Target, the UspA domain-containing protein from Campylobacterota: MIEIYNDLQSNVLKFKLSGLITAEDYENTLIPAIKEKLKKHRKIRILYHVTKEFKSYQLKAVIDDAKAGLMFFNAWEKIAVVSDVEWIINGVKAFSFIIPAKVKVFSNNEIGNARKWLYQNNI

Starting minibinder: NEEELASFRRRVAERMEEILDFAEEIIDEEEENGEPPSGVAEVEPGELLDLVYIEAVADVLRQ

The predicted pose of the binder on its target:
């Protein structure tokens, strides 16, 4: 399941991931929310929160996640990834090398630091 | 220089999208045909992303 928390007063969009993540979660929830946010903002900041209740991705959802990151290649300003899942952390590090954005990974115990960093300017 | 680096990153991203589209087509065809999962559909999520990234970089460097 993907839940959306839209900060209407900024370019920040927050996603909370729990349980099984499906291709429908990306296609029906995450991608439309990004498209809508980009109508009002040229570049956006993302909090991508993989909670402790996260269980797994469908393989097609992994493909959709990667395609979303690449589809909006020039739209990312900052991405804070909050996760304790090792393969997600490693994938994010690889993508951060390619995407022209500031990307940072935090543990779930560091979510306060992630929010603070995400709202900072020039870093 | 910065323009060359930006061009490289974009080319890798474009190639990664092509490879991901191909992988998705394989998975979709197997589902439609009622086939059991093949090599692509049985790959661990982290392995899929690693292979896509490495292949895309290698393809761009060979150009």

Every structure and binding outcome described here comes from computation, and none from laboratory measurement.

## Round 1

What do the binder mutations R9K and E17M, both in helix 1, do to the starting design?

Result: Predicted affinity rises, and this becomes the parent sequence. K9 keeps arginine's hydrogen bond to the target's F97 backbone and its contact with I98, while also resting against F97. E17 only grazed target L70 and M71, whereas M17 lies against both and K67. Methionine probably suits this greasy patch better than a charge, though either mutation could contribute.

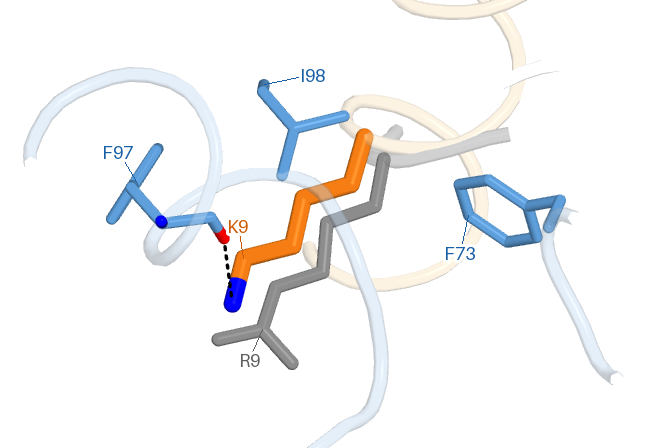
R9K near target F73, F97 and I98, with the old side chain gray, the new one orange and target residues blue. Dashes in these pictures mark polar contacts in a single prediction; a bond that most other predictions lack is treated as absent in the text.

## Round 2

How does the parent fare with M16L and E24W in helix 1?

Result: The variant ranks higher and becomes the parent. L16 keeps target L70 and also reaches F95. E24 formed a salt bridge with target K67 but sat near the like charges of E27 and D64. W24 trades that mixed arrangement for broad contact with K60, I63 and D64, plausibly relieving repulsion. Binder Y53 also exchanges its contact with target I98 for a hydrogen bond to the A94 backbone.

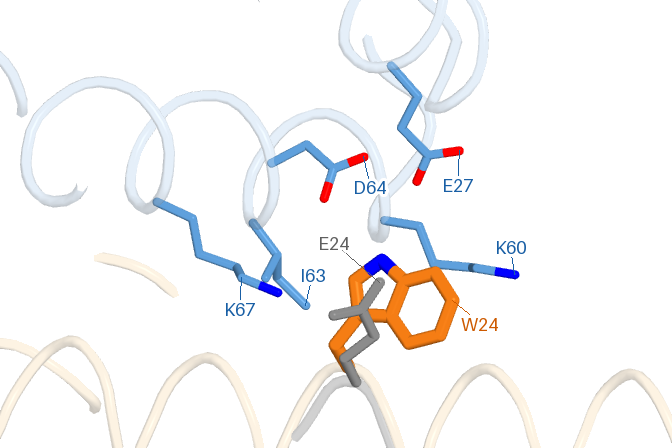
E24W beside target E27, K60, I63, D64 and K67.

## Round 3

What happens when W24E in helix 1 is paired with Y53F in helix 2?

Result: This is a poorer predicted binder, so the parent stays. E24 regains the salt bridge to target K67, but returns a negative charge near E27 and D64 and covers less surface. F53, lacking a hydroxyl, loses the hydrogen bond to target A94 and shifts from F95 to I98. Either change could be responsible.

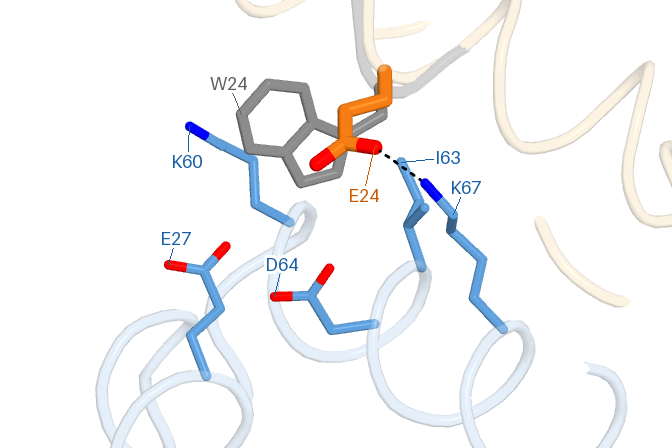
W24E with target E27, K60, I63, D64 and K67.

## Round 4

How do L20A in helix 1 and G46R in helix 2 affect the design?

Result: Predicted affinity falls sharply, and the pair is dropped. No reliable complex is modelled, so only the old contacts offer clues. Alanine is probably too short to replace L20 against target I63, A66 and K67, and arginine may crowd target W87, which G46 just brushed.

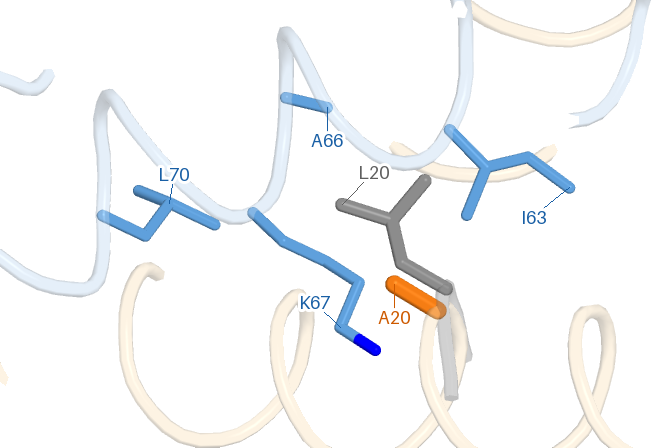
L20A near target I63, A66, K67 and L70.

## Round 5

What follows from placing aromatic residues in helix 1 with K9F and D21Y?

Result: The variant ranks far lower and is set aside, its placement on the target uncertain. In the parent, K9 hydrogen-bonds to the target's F97 backbone and D21 pairs with K67. Phenylalanine has no side-chain donor and tyrosine no negative charge, so losing either interaction may matter.

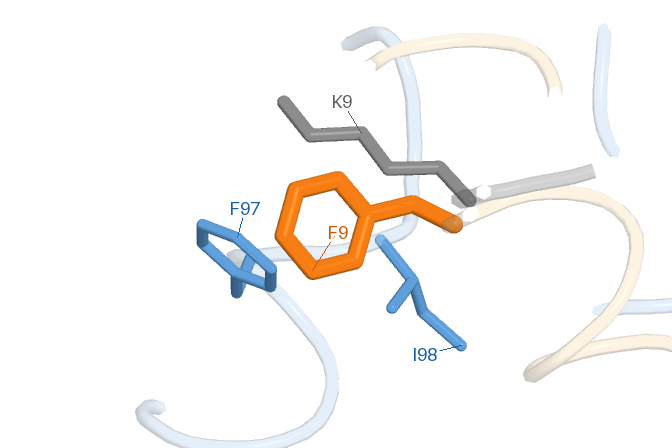
K9F next to target F97 and I98.

## Round 6

Where do L16I and D28E in helix 1, with Y53H in helix 2, leave the design?

Result: It is predicted to bind worse, and none is kept. I16 retains target L70 but misses F95, and binder M17 loses target M71. E28 preserves the salt bridge to target K60. H53 still touches target A94 and F95 but lacks the backbone hydrogen bond. These losses may outweigh a new contact between binder R10 and target F73.

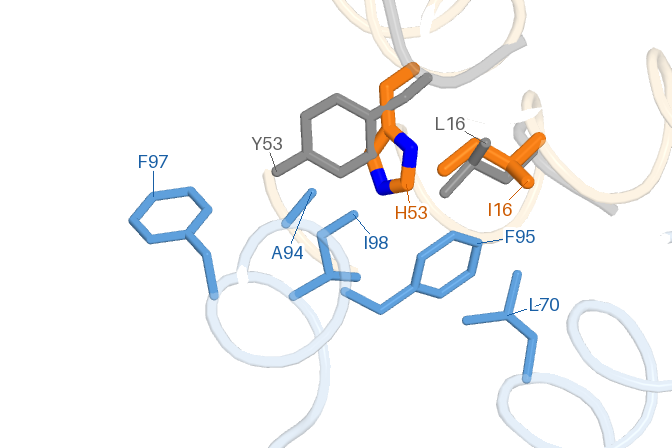
Y53H and L16I with target L70, A94, F95, F97 and I98.

## Round 7

What is the effect of L5K and W24L in helix 1?

Result: The pair is expected to reduce affinity and is discarded. L5 only skimmed target F97, and K5 makes no lasting contact. L24 keeps target K60 but gives up I63 and D64, which suggests that hydrophobic character cannot replace the breadth of tryptophan's ring.

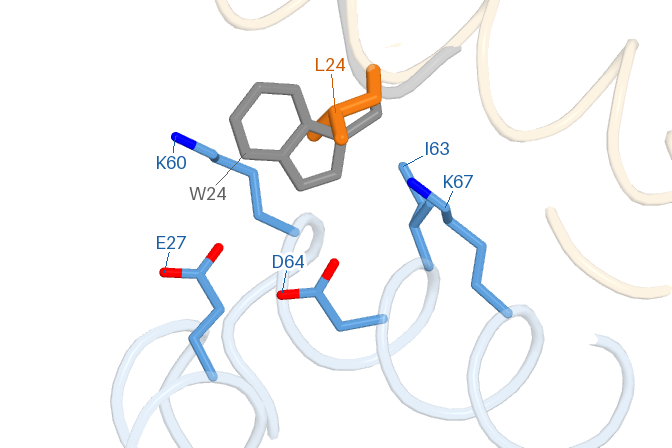
W24L alongside target E27, K60, I63, D64 and K67.

## Round 8

How does the parent respond to L20Y and W24I in helix 1?

Result: Predicted affinity drops steeply, leaving the parent in place. Y20 adds target L70 to leucine's partners, while I24 holds K60 and I63 but loses D64. Binder L16 and L49 both lose target F95, and I27 loses target L59. The bulkier tyrosine may disturb the surrounding fit, though the smaller residue at 24 could share the blame.

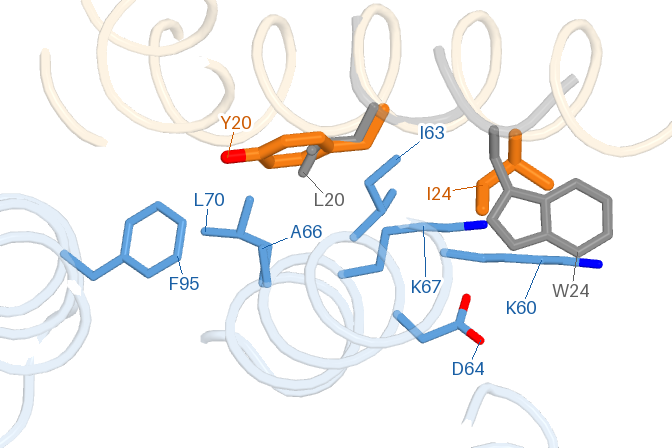
L20Y and W24I among target K60, I63, D64, A66, K67, L70 and F95.

## Round 9

What do M17R and I27M in helix 1 bring?

Result: They give a much poorer predicted binder and are not retained. R17 touches target M71 but loses K67 and L70, perhaps because its positive charge suits neither a lysine neighbor nor a nonpolar patch. M27 keeps target L59 and K60 and adds I63, so its contacts show no obvious penalty.

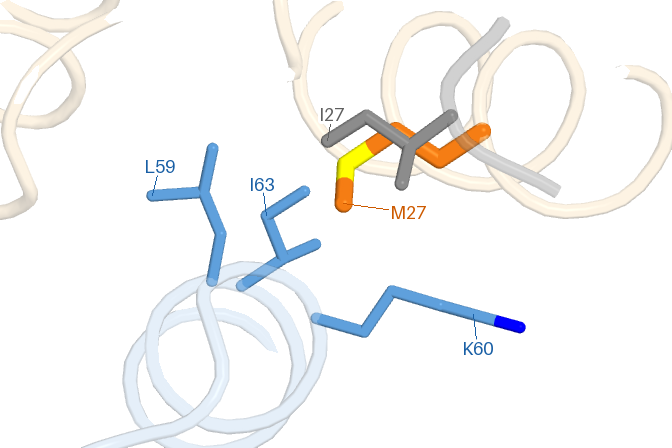
I27M beside target L59, K60 and I63.

## Round 10

How do F8L in helix 1 and V40R in the loop compare with the parent?

Result: The ranking is essentially unchanged, and the parent stays. Neither F8 nor L8 engages the target consistently, and R40 loses only valine's faint contact with target L59. Both positions appear peripheral.

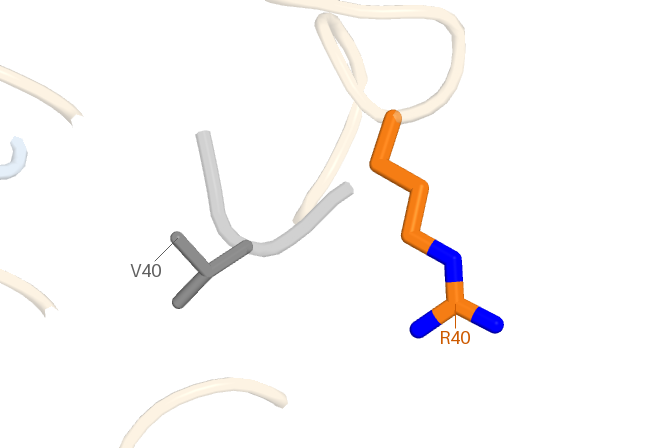
V40R, with no target residue near enough to be drawn.

## Round 11

What comes of combining D28H in helix 1 with Y53F in helix 2?

Result: Predicted affinity holds about level, and the parent is retained. H28 replaces the salt bridge to target K60 with a hydrogen bond. F53 again loses the bond to target A94 and trades F95 for I98. Unless the mutations offset each other, both are tolerated, pointing to W24E as the likelier cost in round 3.

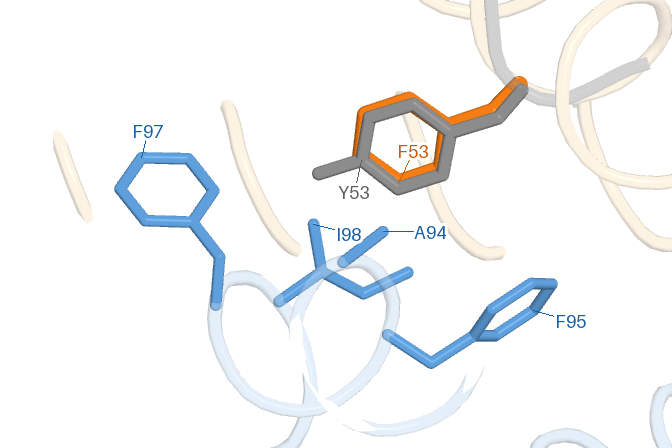
Y53F near target A94, F95, F97 and I98.

## Round 12

How does the design fare with D21E and A23K in helix 1 and L49Y in helix 2?

Result: It is predicted to bind much worse, and all are dropped. E21 loses the salt bridge to target K67 despite keeping its charge. K23, like alanine, hardly reaches target I63. Y49 leaves target V62, W87 and F95 for A66 and G91, suggesting that its ring fits poorly where leucine sat.

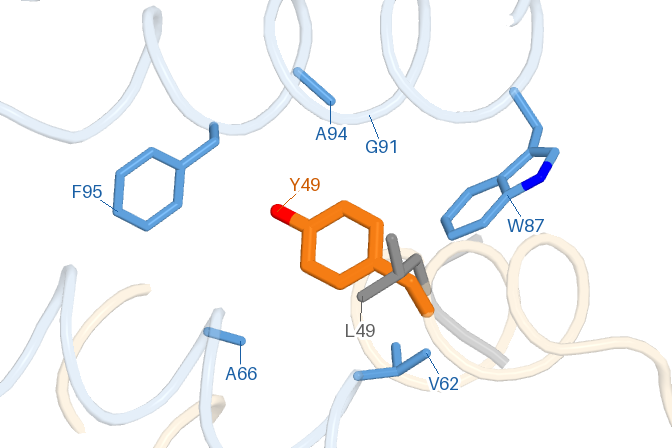
L49Y with target V62, A66, W87, G91, A94 and F95.

## Round 13

What happens with L16K and E31P in helix 1?

Result: The design ranks far lower, with no dependable binding position, and is rejected. Lysine would put a charge where L16 meets the nonpolar target residues L70 and F95. Proline cannot maintain E31's salt bridge to target K60 and may distort the helix.

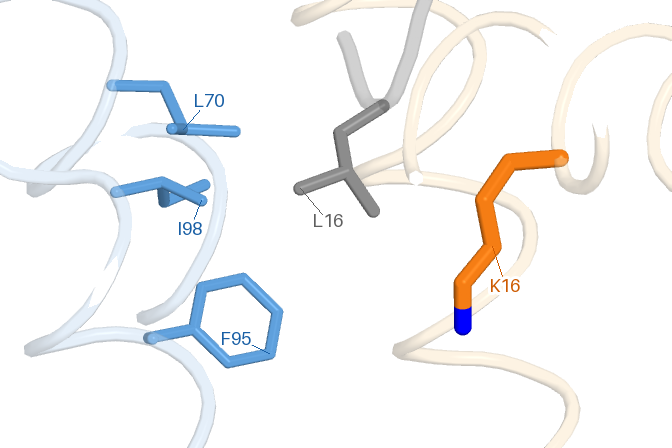
L16K near target L70, F95 and I98.

## Round 14

What do L16I and D21E in helix 1 do together with P45L in helix 2?

Result: They are expected to reduce affinity greatly, so the parent stands. The modelled complex is too uncertain to interpret. Earlier variants with I16 lacked its contact with target F95, or with E21 the bridge to K67, and those losses may recur. The effect of replacing P45, which rests on target V62 and W87, cannot be separated.

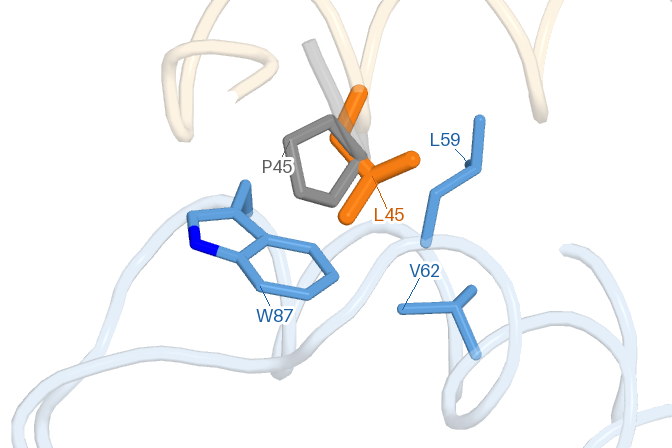
P45L beside target L59, V62 and W87.

## Round 15

What is the outcome of L16K in helix 1 with Y53F in helix 2?

Result: Predicted affinity plunges, no trustworthy arrangement emerges, and neither mutation is kept. Y53F would remove the hydrogen bond to target A94, but appeared tolerable in round 11. Suspicion therefore falls on lysine's charge beside target L70 and F95, consistent with round 13.

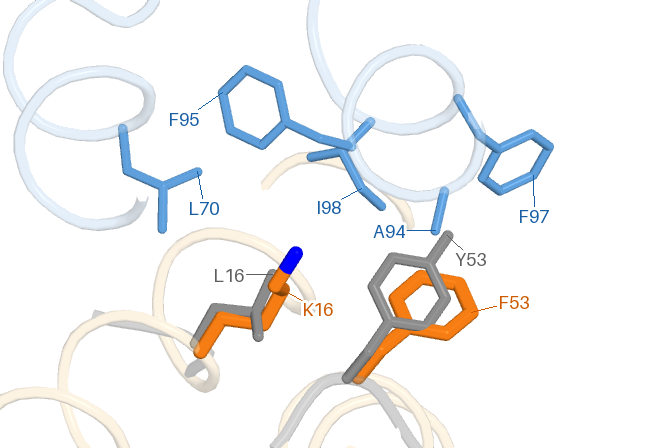
Y53F and L16K with target L70, A94, F95, F97 and I98.

## Round 16

How do D21N in helix 1, V43L in the loop and P45N in helix 2 affect the parent?

Result: The variant is a better predicted binder and becomes the parent. N21 holds target K67 through a hydrogen bond in place of a salt bridge, and L43, like valine, only grazes target L59. N45 keeps proline's contacts with target V62 and W87 and adds a hydrogen bond to the Y57 backbone. That bond is a plausible source of the gain, although no variant isolates it.

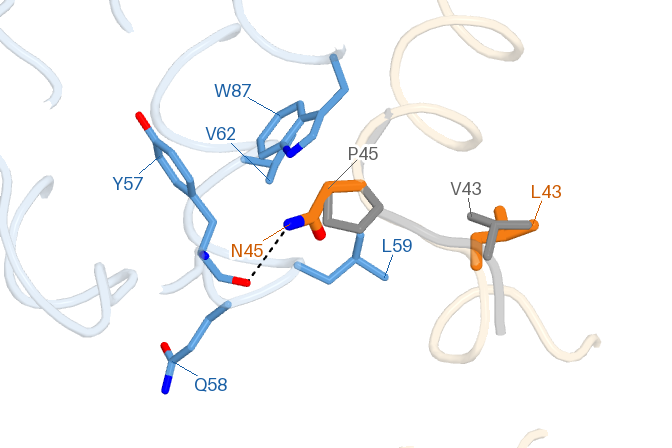
P45N and V43L near target Y57, Q58, L59, V62 and W87.

## Round 17

What results from exchanging isomers, with I27L in helix 1 and L51I in helix 2?

Result: The variant ranks much lower and is not adopted. L27 meets target L59 and K60 just as isoleucine did, and neither residue at binder position 51 has a persistent target partner. The contacts do not explain the drop.

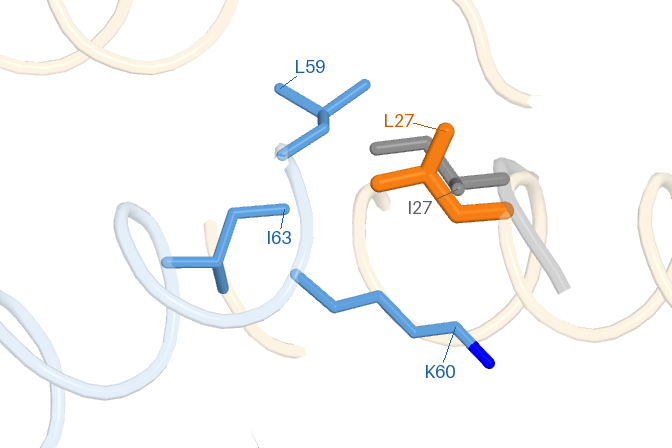
I27L next to target L59, K60 and I63.

## What the predictions favor

The best design carries R9K, M16L, E17M, D21N, E24W, V43L and P45N, and is predicted to bind far better than the start.

Final sequence: NEEELASFKRRVAERLMEILNFAWEIIDEEEENGEPPSGVAELENGELLDLVYIEAVADVLRQ

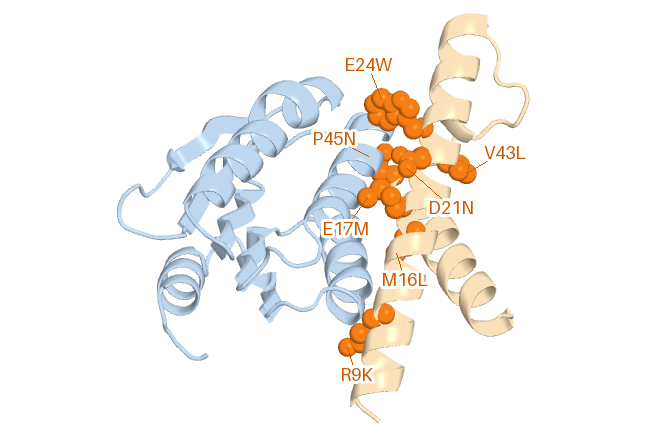
The whole final complex, with the target pale blue, the binder pale orange and side chains that differ from the start as orange spheres.

The predictions favor a hydrophobic center on the binder: L16 against target L70 and F95, M17 against K67, L70 and M71, and L20 against I63, A66 and K67. A broad tryptophan at 24 covers target K60, I63 and D64. Binder I27 and L48 meet target L59, while L49 fits against V62, W87 and F95.

Around this center, the favored binder side chains make polar contacts: K9, N45 and Y53 with the target backbone at F97, Y57 and A94, N21 with target K67, and D28 and E31 with target K60. The tyrosine hydroxyl and the charges at 21 and 28 appear dispensable, and binder positions 8 and 40 seem tolerant.

Because mutations came in groups, the cautions are inferences. The predictions argue against charge at binder positions 16, 17 and 24, smaller residues at 24, resizing L20, and tyrosine at 49. Even conservative mutations such as L16I, D21E and I27L appear only in lower-ranked designs, so exact shape seems to matter alongside chemistry.